# A helical minibinder against a Planosporangium anti-sigma factor antagonist

Target, possibly one domain of the full protein: MQPAVNRVGDPLALTRSVASDGTVCLAAWGEIDICNVDRLRTVIESSINEPTTRCLTLDLADLDYIDSMGVSALIGGLRLAQQNGTTFAVVNPRGEVLRVLKILGLDQVLSPDA

Starting binder: SSEEIIEEARREFSKLPPERGERLFERFEELVRAGKFEELQRFLLEAVLAGDIDEFMFLSLARIIIRGQ

The two are predicted to dock like this:
């Protein structure tokens, strides 16, 4: 018995909202991997490059999985934000996602108040 | 082991321009030999944020450290 279901086929869902004070809130649902990481990277980069953005927050409360490509996208976002003088923060990582971030030493840098 | 971490890391840093690679590797080796792995993680993160290494090399080095401990 070999079920056809696997994580590669799960879609990444992203939502974006913009507050009047220049805060952009992204929320990610599902799984991030090589199949969808470019979409995440594009949304992060475009949000940071927008002149009115003062802060970008990425909410991972509903994210179940992230691989090394997804982590590279978060690091790339942090580098770009530093270049632009924009705050980029990641909030609410949990489970396996939090474990991956902690193993890589990223939990404190990406979420400085957590 | 520390020697395995250092040997594998040397190969990674050799992919960079020589002066940058040697500078980064010397600091990396120093921190590994001192057992300062929390400081080593901060060093690697600072290096990727400064653009001295890319995010893929950061992840490769992090994996080397984890496997070698």

The site was a largely helical face of the target, running from Ser68 to Gln82 and from Arg99 to Val109, with hydrophobic residues such as Ile75 and Leu104 bordered by polar ones such as Arg79. Helices 3 and 4 of the binder lay across it.

None of these binders was made or assayed; all structures and binding effects are computed. Each design was built on, and compared with, the best so far, called the parent sequence. Mutated positions always belong to the binder, and their contact partners to the target.

## Helix 3 and the turn around Gly105

The first design was Gln41Arg/Val48Arg. Gln41 had hydrogen-bonded to the Ile103 backbone, while Val48 lay against Ile75 and made a backbone hydrogen bond to Arg79. The pair was predicted to impair binding, and no reliable pose emerged. Two long cations may have fitted poorly on a face already carrying Arg79.

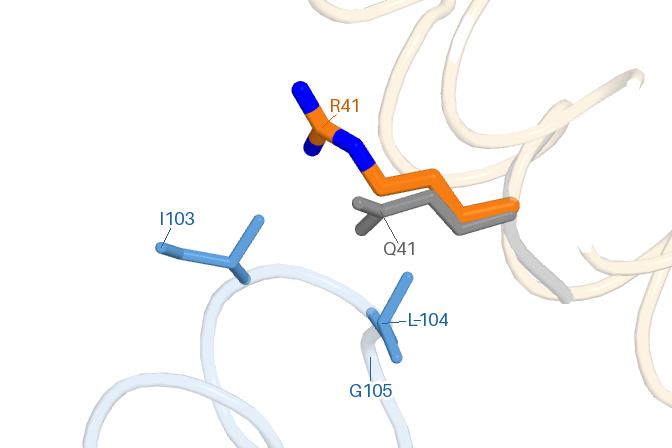
Gln41Arg overlaid on the parent pose near Ile103, Leu104 and Gly105, with the old side chain gray, the new one orange and target residues blue. Only one of the repeated predictions is pictured each time, with dashes for its possible hydrogen bonds; a bond that most other predictions lack is treated as absent in the text.

In Arg42Gln/Leu45Ile, the arginine had no persistent partner, and the leucine had rested on Leu106 and Val109. Predicted affinity rose sharply, making this the parent sequence. Ile45 met Gly105 and Val109, while Gln42 stayed free. The β-branched side chain may have fitted better, though removing a positive charge could also have contributed.

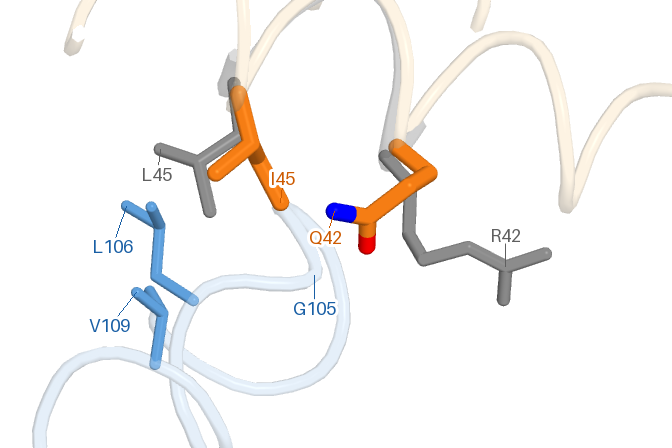
Arg42Gln/Leu45Ile with target Gly105, Leu106 and Val109.

## Helix 4 across Ser72 and Ile75

Glu55Leu/Phe58Gln replaced a glutamate that touched Ser72 and Ile75 and salt-bridged Arg79, and a ring that covered Ile75 and Leu106. This was a far poorer predicted binder, with no trustworthy pose. A polar amide on that hydrophobic patch was a plausible cause, although the salt bridge was removed too.

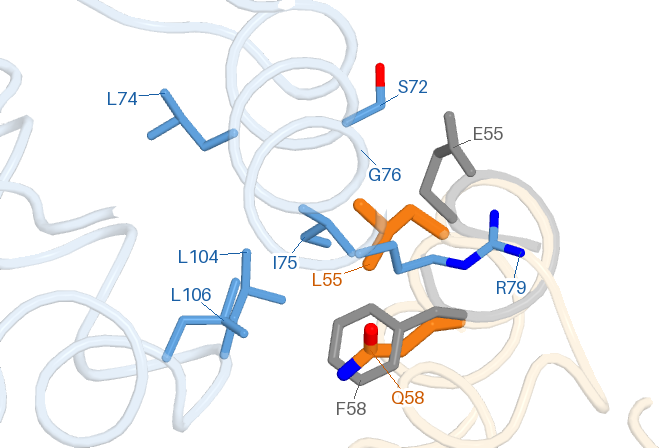
Glu55Leu/Phe58Gln overlaid on the parent pose near Ile75, Arg79 and Leu106.

Lys36Arg/Phe56Asp combined a loop position lacking stable contacts with one that had leaned on Met69 and Ser72. Predicted binding hardly moved, and the parent was retained. Neither new residue engaged the target consistently, suggesting that the ring contributed little in this background.

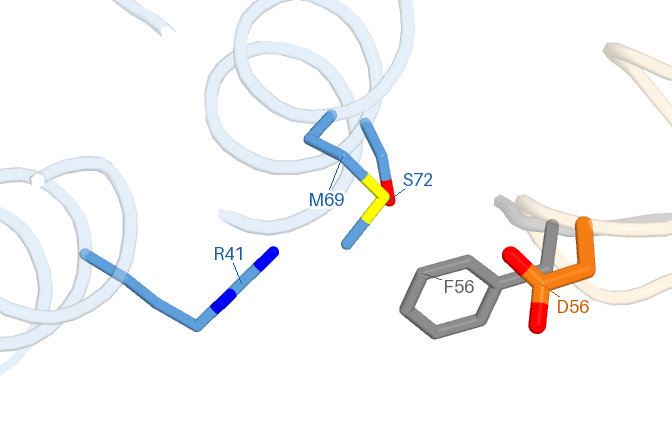
Phe56Asp with target Arg41, Met69 and Ser72.

Glu55Asp/Arg63Phe shortened the acid paired with Arg79 and replaced an arginine that grazed Ser68. Predicted affinity stayed about level, so neither mutation was kept. Asp55 gave up the salt bridge and hydrogen-bonded to Ser72, while Phe63 reached Leu104. Gains and losses may have cancelled.

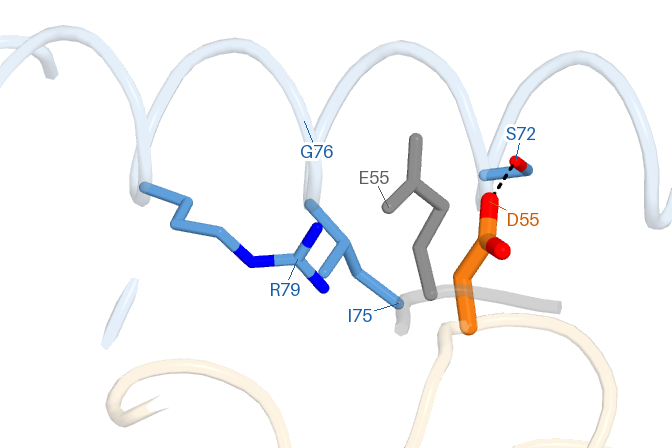
Glu55Asp with target Ser72, Ile75 and Arg79.

Leu49Val/Leu59Gly trimmed two leucines: Leu49 had touched Leu78, and Leu59 had spanned Ser68, Val71, Ser72, Ile75 and Leu104. The pair was predicted to stabilize the complex and was carried forward. Val49 only brushed Gln82, and Gly59 scarcely met Ser68 and Ser72. Elsewhere, Gln41 added a hydrogen bond to the Lys102 backbone and Phe56 reached the target's Arg41. Less bulk perhaps let the binder seat differently.

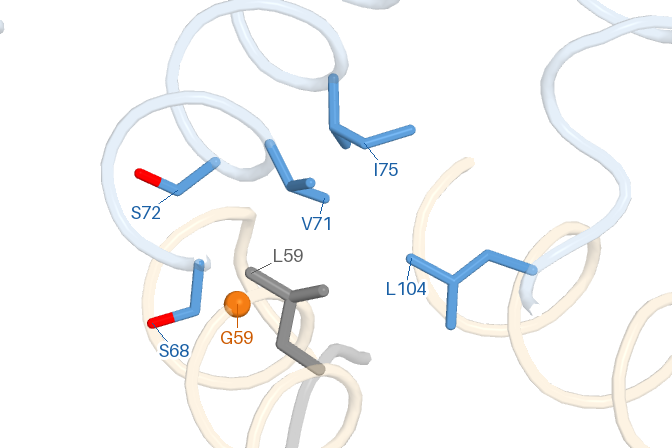
Leu59Gly with target Ser68, Val71, Ser72, Ile75 and Leu104.

Gly59Leu alone then restored the side chain where glycine had skimmed the two serines. Predicted affinity fell steeply. Leu59 regained most of its contacts, but Gln41 lost Lys102 and Leu104, and Phe56 lost the target's Arg41. This isolated the benefit of glycine, which stayed. Although leucine usually suits a helix better, here it seemed to prop the binder out of a more favorable position.

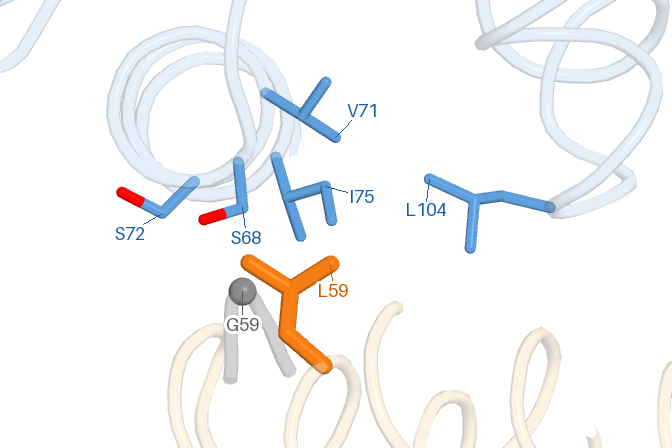
Gly59Leu with target Ser68, Ser72, Ile75 and Leu104.

## The backbone of Lys102 and Ile103

Before Gln41His/Glu55Gly, the glutamine hydrogen-bonded to the Lys102 and Ile103 backbone and lay along Leu104 and Gly105; the glutamate met Ile75, Gly76 and Arg79. The design was predicted to destabilize the complex severely and could not be placed reliably. A rigid imidazole might not reproduce the amide's bonds, and a second glycine could have loosened helix 4.

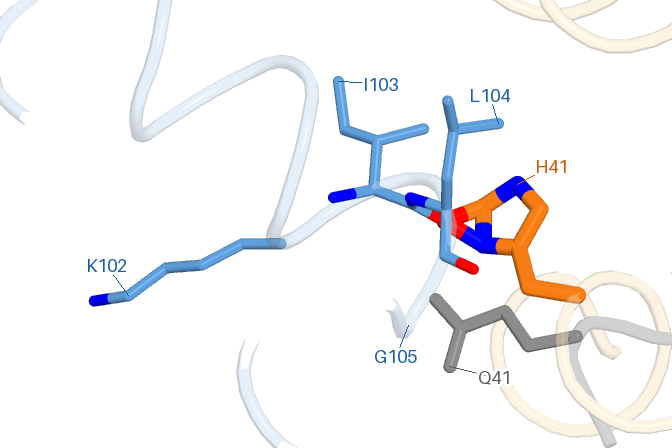
Gln41His with target Lys102, Ile103, Leu104 and Gly105.

Gln41Lys/Asp54Thr changed the same glutamine and a loop aspartate at the fringe of Arg79. Predicted binding was much weaker, again without a dependable pose. Lysine may have lacked the geometry for that backbone, or the acid near Arg79 may have been missed. The parent kept both residues.

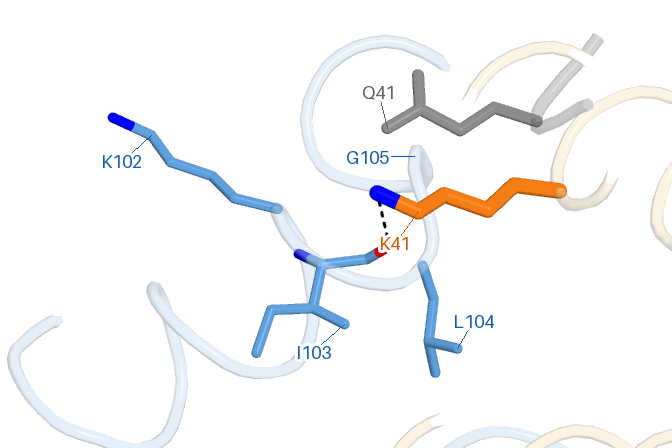
Gln41Lys with target Lys102, Ile103, Leu104 and Gly105.

## The hydrophobic center and its margins

Val49Ser/Phe58Tyr added hydroxyl groups where valine had grazed Gln82 and phenylalanine had sat on Val71, Ile75 and Leu106. It was a much poorer predicted binder, with no convincing placement. Burying an unpaired tyrosine hydroxyl would be costly, though serine also removed hydrophobic surface.

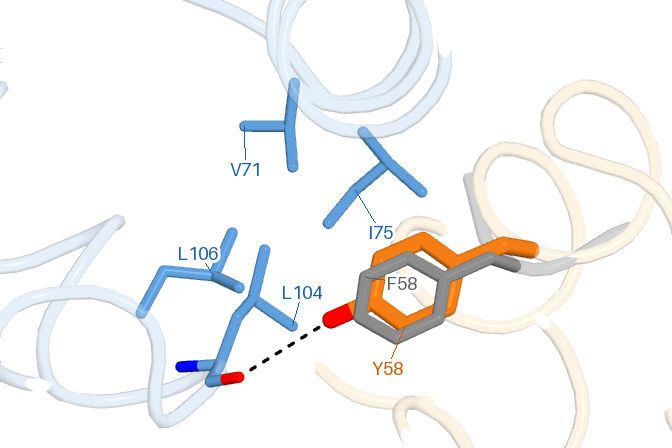
Phe58Tyr with target Val71, Ile75, Leu104 and Leu106.

Phe56Leu exchanged the ring now lying against the target's Arg41. It was predicted to impair binding and was dropped. Leu56 made only glancing contact with Met69 and Ser72, while Phe58 lost Leu106 and Arg63 lost Ser68. Since aspartate had been tolerated earlier, the ring may have mattered only once Gly59 let it reach the arginine.

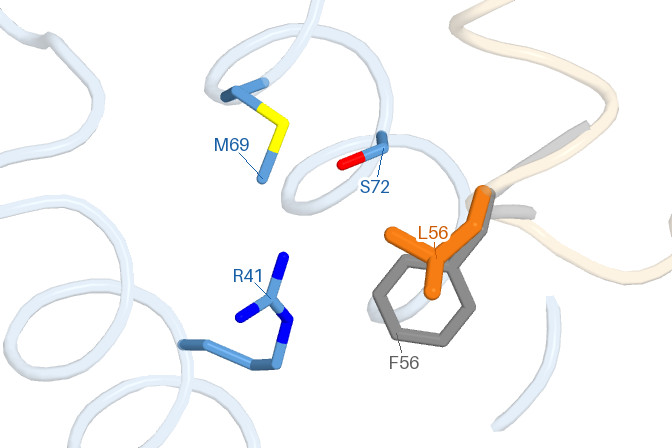
Phe56Leu with target Arg41, Met69 and Ser72.

Val49Leu returned the original residue to a position that just reached Gln82. Predicted affinity rose, and this became the parent sequence. Leu49 extended to Leu78, Arg79 and Gln82, apparently outweighing the loss of the Val48 hydrogen bond to Arg79. The earlier double mutation had thus probably gained in spite of its valine.

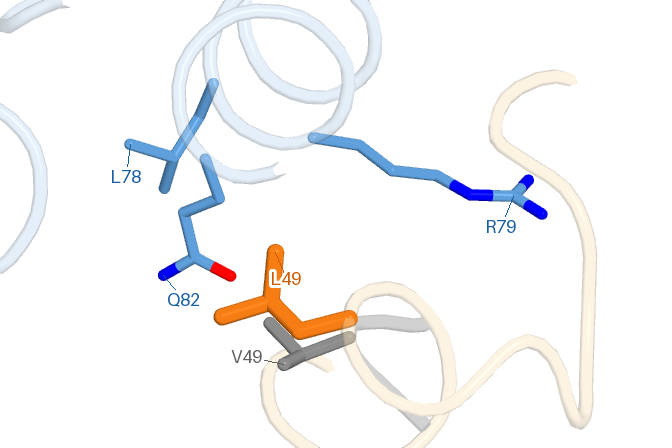
Val49Leu with target Leu78, Arg79 and Gln82.

Gln69Ile altered the binder's C-terminal residue, which rested on Ile103. Predicted binding was essentially unchanged, and glutamine stayed. Isoleucine made the same contact, so extra hydrophobicity seemed to offer little at the chain end.

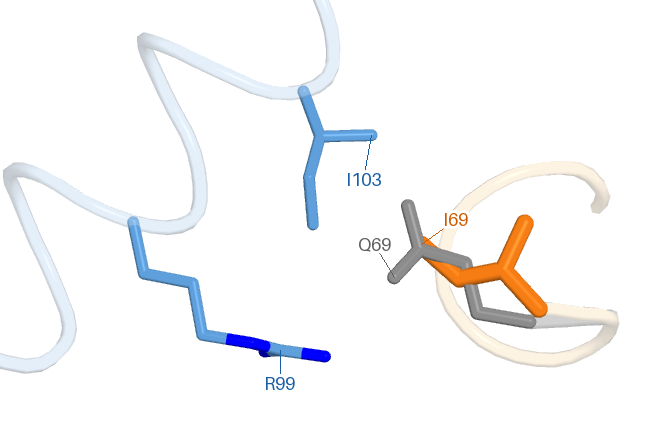
Gln69Ile with target Arg99 and Ile103.

## The flanks at Ile103 and Arg79

Gln41Asn/Glu55Ser shortened both the amide bonded to Lys102 and Ile103 and the acid that touched Gly76 and paired with Arg79. The predicted complex was about as stable as the parent, which was retained. Asn41 kept the Ile103 bond, Ser55 made only light contacts, and the backbone at Val48 and Leu49 hydrogen-bonded to Arg79. The salt bridge therefore looked replaceable, and a smaller amide adequate.

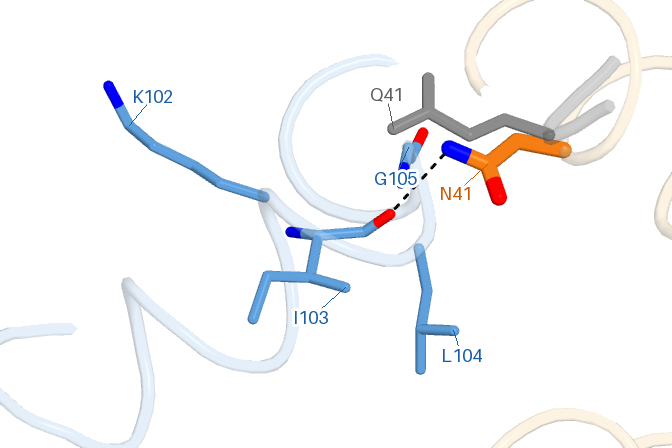
Gln41Asn with target Lys102, Ile103, Leu104 and Gly105.

Leu49Asn/Ala62Leu replaced the leucine on Leu78, Arg79 and Gln82 and the alanine against Leu104. Predicted affinity dropped heavily, and the pose became uncertain. Asparagine would cover Leu78 poorly, and leucine may have been too large for the alanine's space; either could have been responsible.

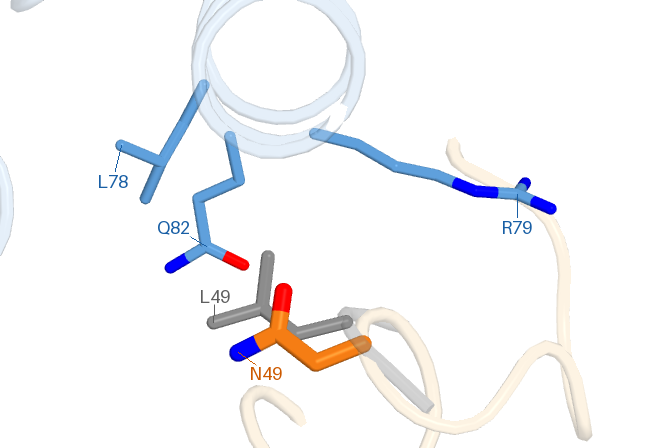
Leu49Asn overlaid on the parent pose near Leu78, Arg79 and Gln82.

Glu55Pro/Ile65Leu changed the glutamate at Gly76 and Arg79 along with an isoleucine that skimmed Ile103. The pair was predicted to improve binding and was adopted. Pro55 nestled against Gly76 and Arg79, Leu65 lightly touched Ile103 and Leu104, and Ile66 reached Val100. Proline often suits the start of a helix and may have steadied helix 4, but the two effects were not separated.

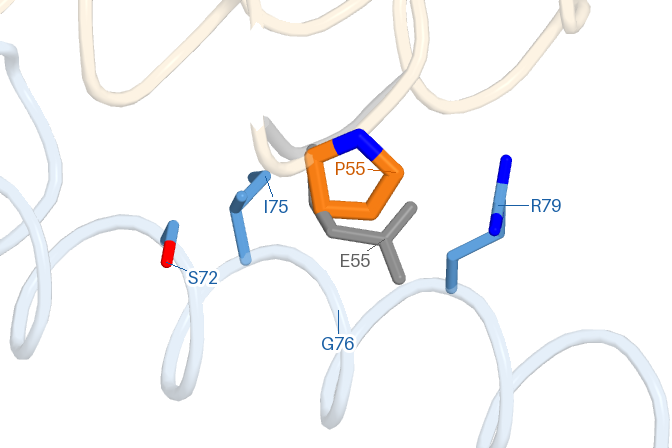
Glu55Pro with target Ile75, Gly76 and Arg79.

Leu49Arg/Leu65Thr put polar residues in place of the leucine on Leu78, Arg79 and Gln82 and the one near Ile103 and Leu104. This was a poorer predicted binder. The pose shifted: Arg49 hydrogen-bonded to the Gln108 backbone, Thr65 had no lasting partner, Gln41 lost its packing on Ile103 and Leu104, and Ile45 left Ile75. Repulsion from Arg79 may have encouraged the move.

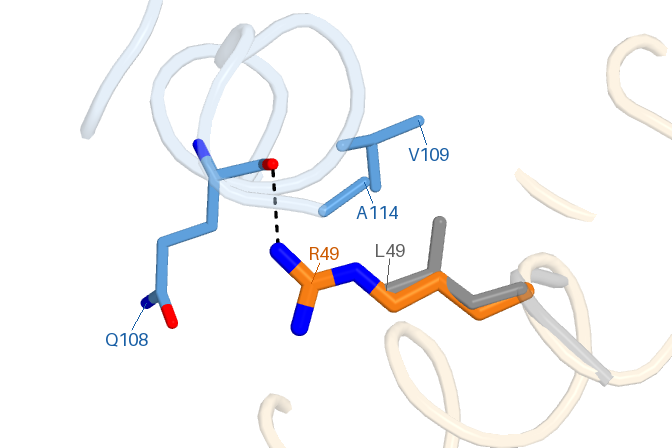
Leu49Arg with target Gln108 and Val109, the parent binder overlaid on the new pose.

Leu49Ile/Leu65Phe substituted hydrophobic residues for those same two leucines. It was predicted to impair binding greatly and was discarded. Ile49 still met Leu78, Arg79 and Gln82, and Phe65 lay on Ile103, so the contacts did not explain the loss.

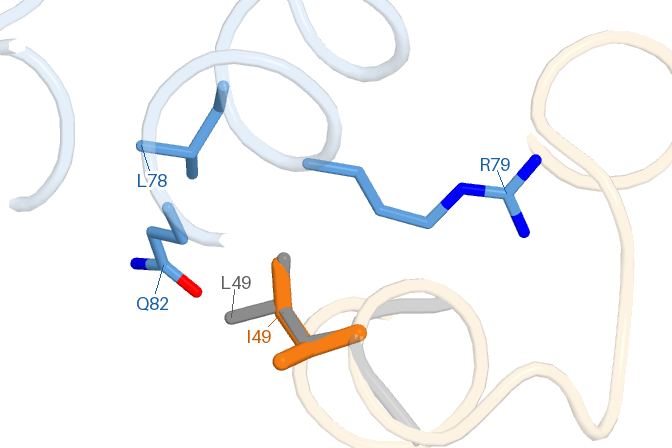
Leu49Ile with target Leu78, Arg79 and Gln82.

## What the target favors

The best design carried Arg42Gln/Leu45Ile/Glu55Pro/Leu59Gly/Ile65Leu. It was a far better predicted binder than the starting sequence, with a confidently modelled interface.

Final binder: SSEEIIEEARREFSKLPPERGERLFERFEELVRAGKFEELQQFLIEAVLAGDIDPFMFGSLARILIRGQ

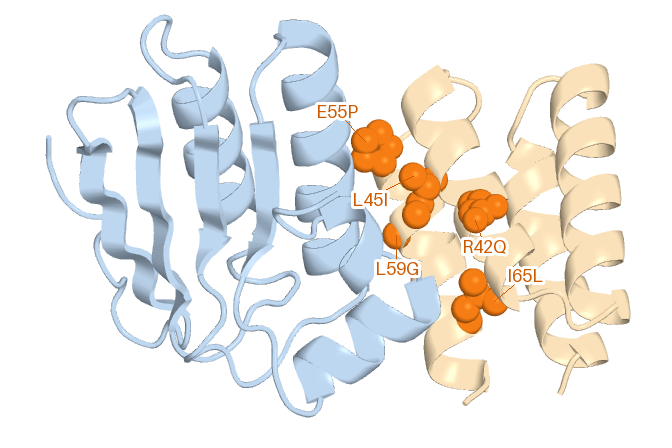
The final complex, with the target pale blue, the binder pale orange and side chains that differ from the start as orange spheres.

The predictions favored a hydrophobic center, with binder Ile45, Val48 and Phe58 gathered around target Ile75 and reaching Val71, Leu106 and Val109. At one flank they favored leucine at binder position 49, against Leu78, Arg79 and Gln82. At the other they favored a neutral amide at 41, preferably able to meet the Lys102 and Ile103 backbone.

Along binder helix 4, close fit seemed to count for more than side-chain size. Glycine at 59 clearly outranked leucine, and in that background phenylalanine outranked leucine at 56. Position 55 needed no salt bridge, and the best design combined proline there with Ala62 and Leu65 near target Leu104.

The clearest thing to avoid was bulk at 59. The predictions also disfavored designs with arginine, lysine or histidine at 41, polar groups at 48, 49 or 58, or larger residues at 62 or 65, although each of those was seen only alongside a second mutation.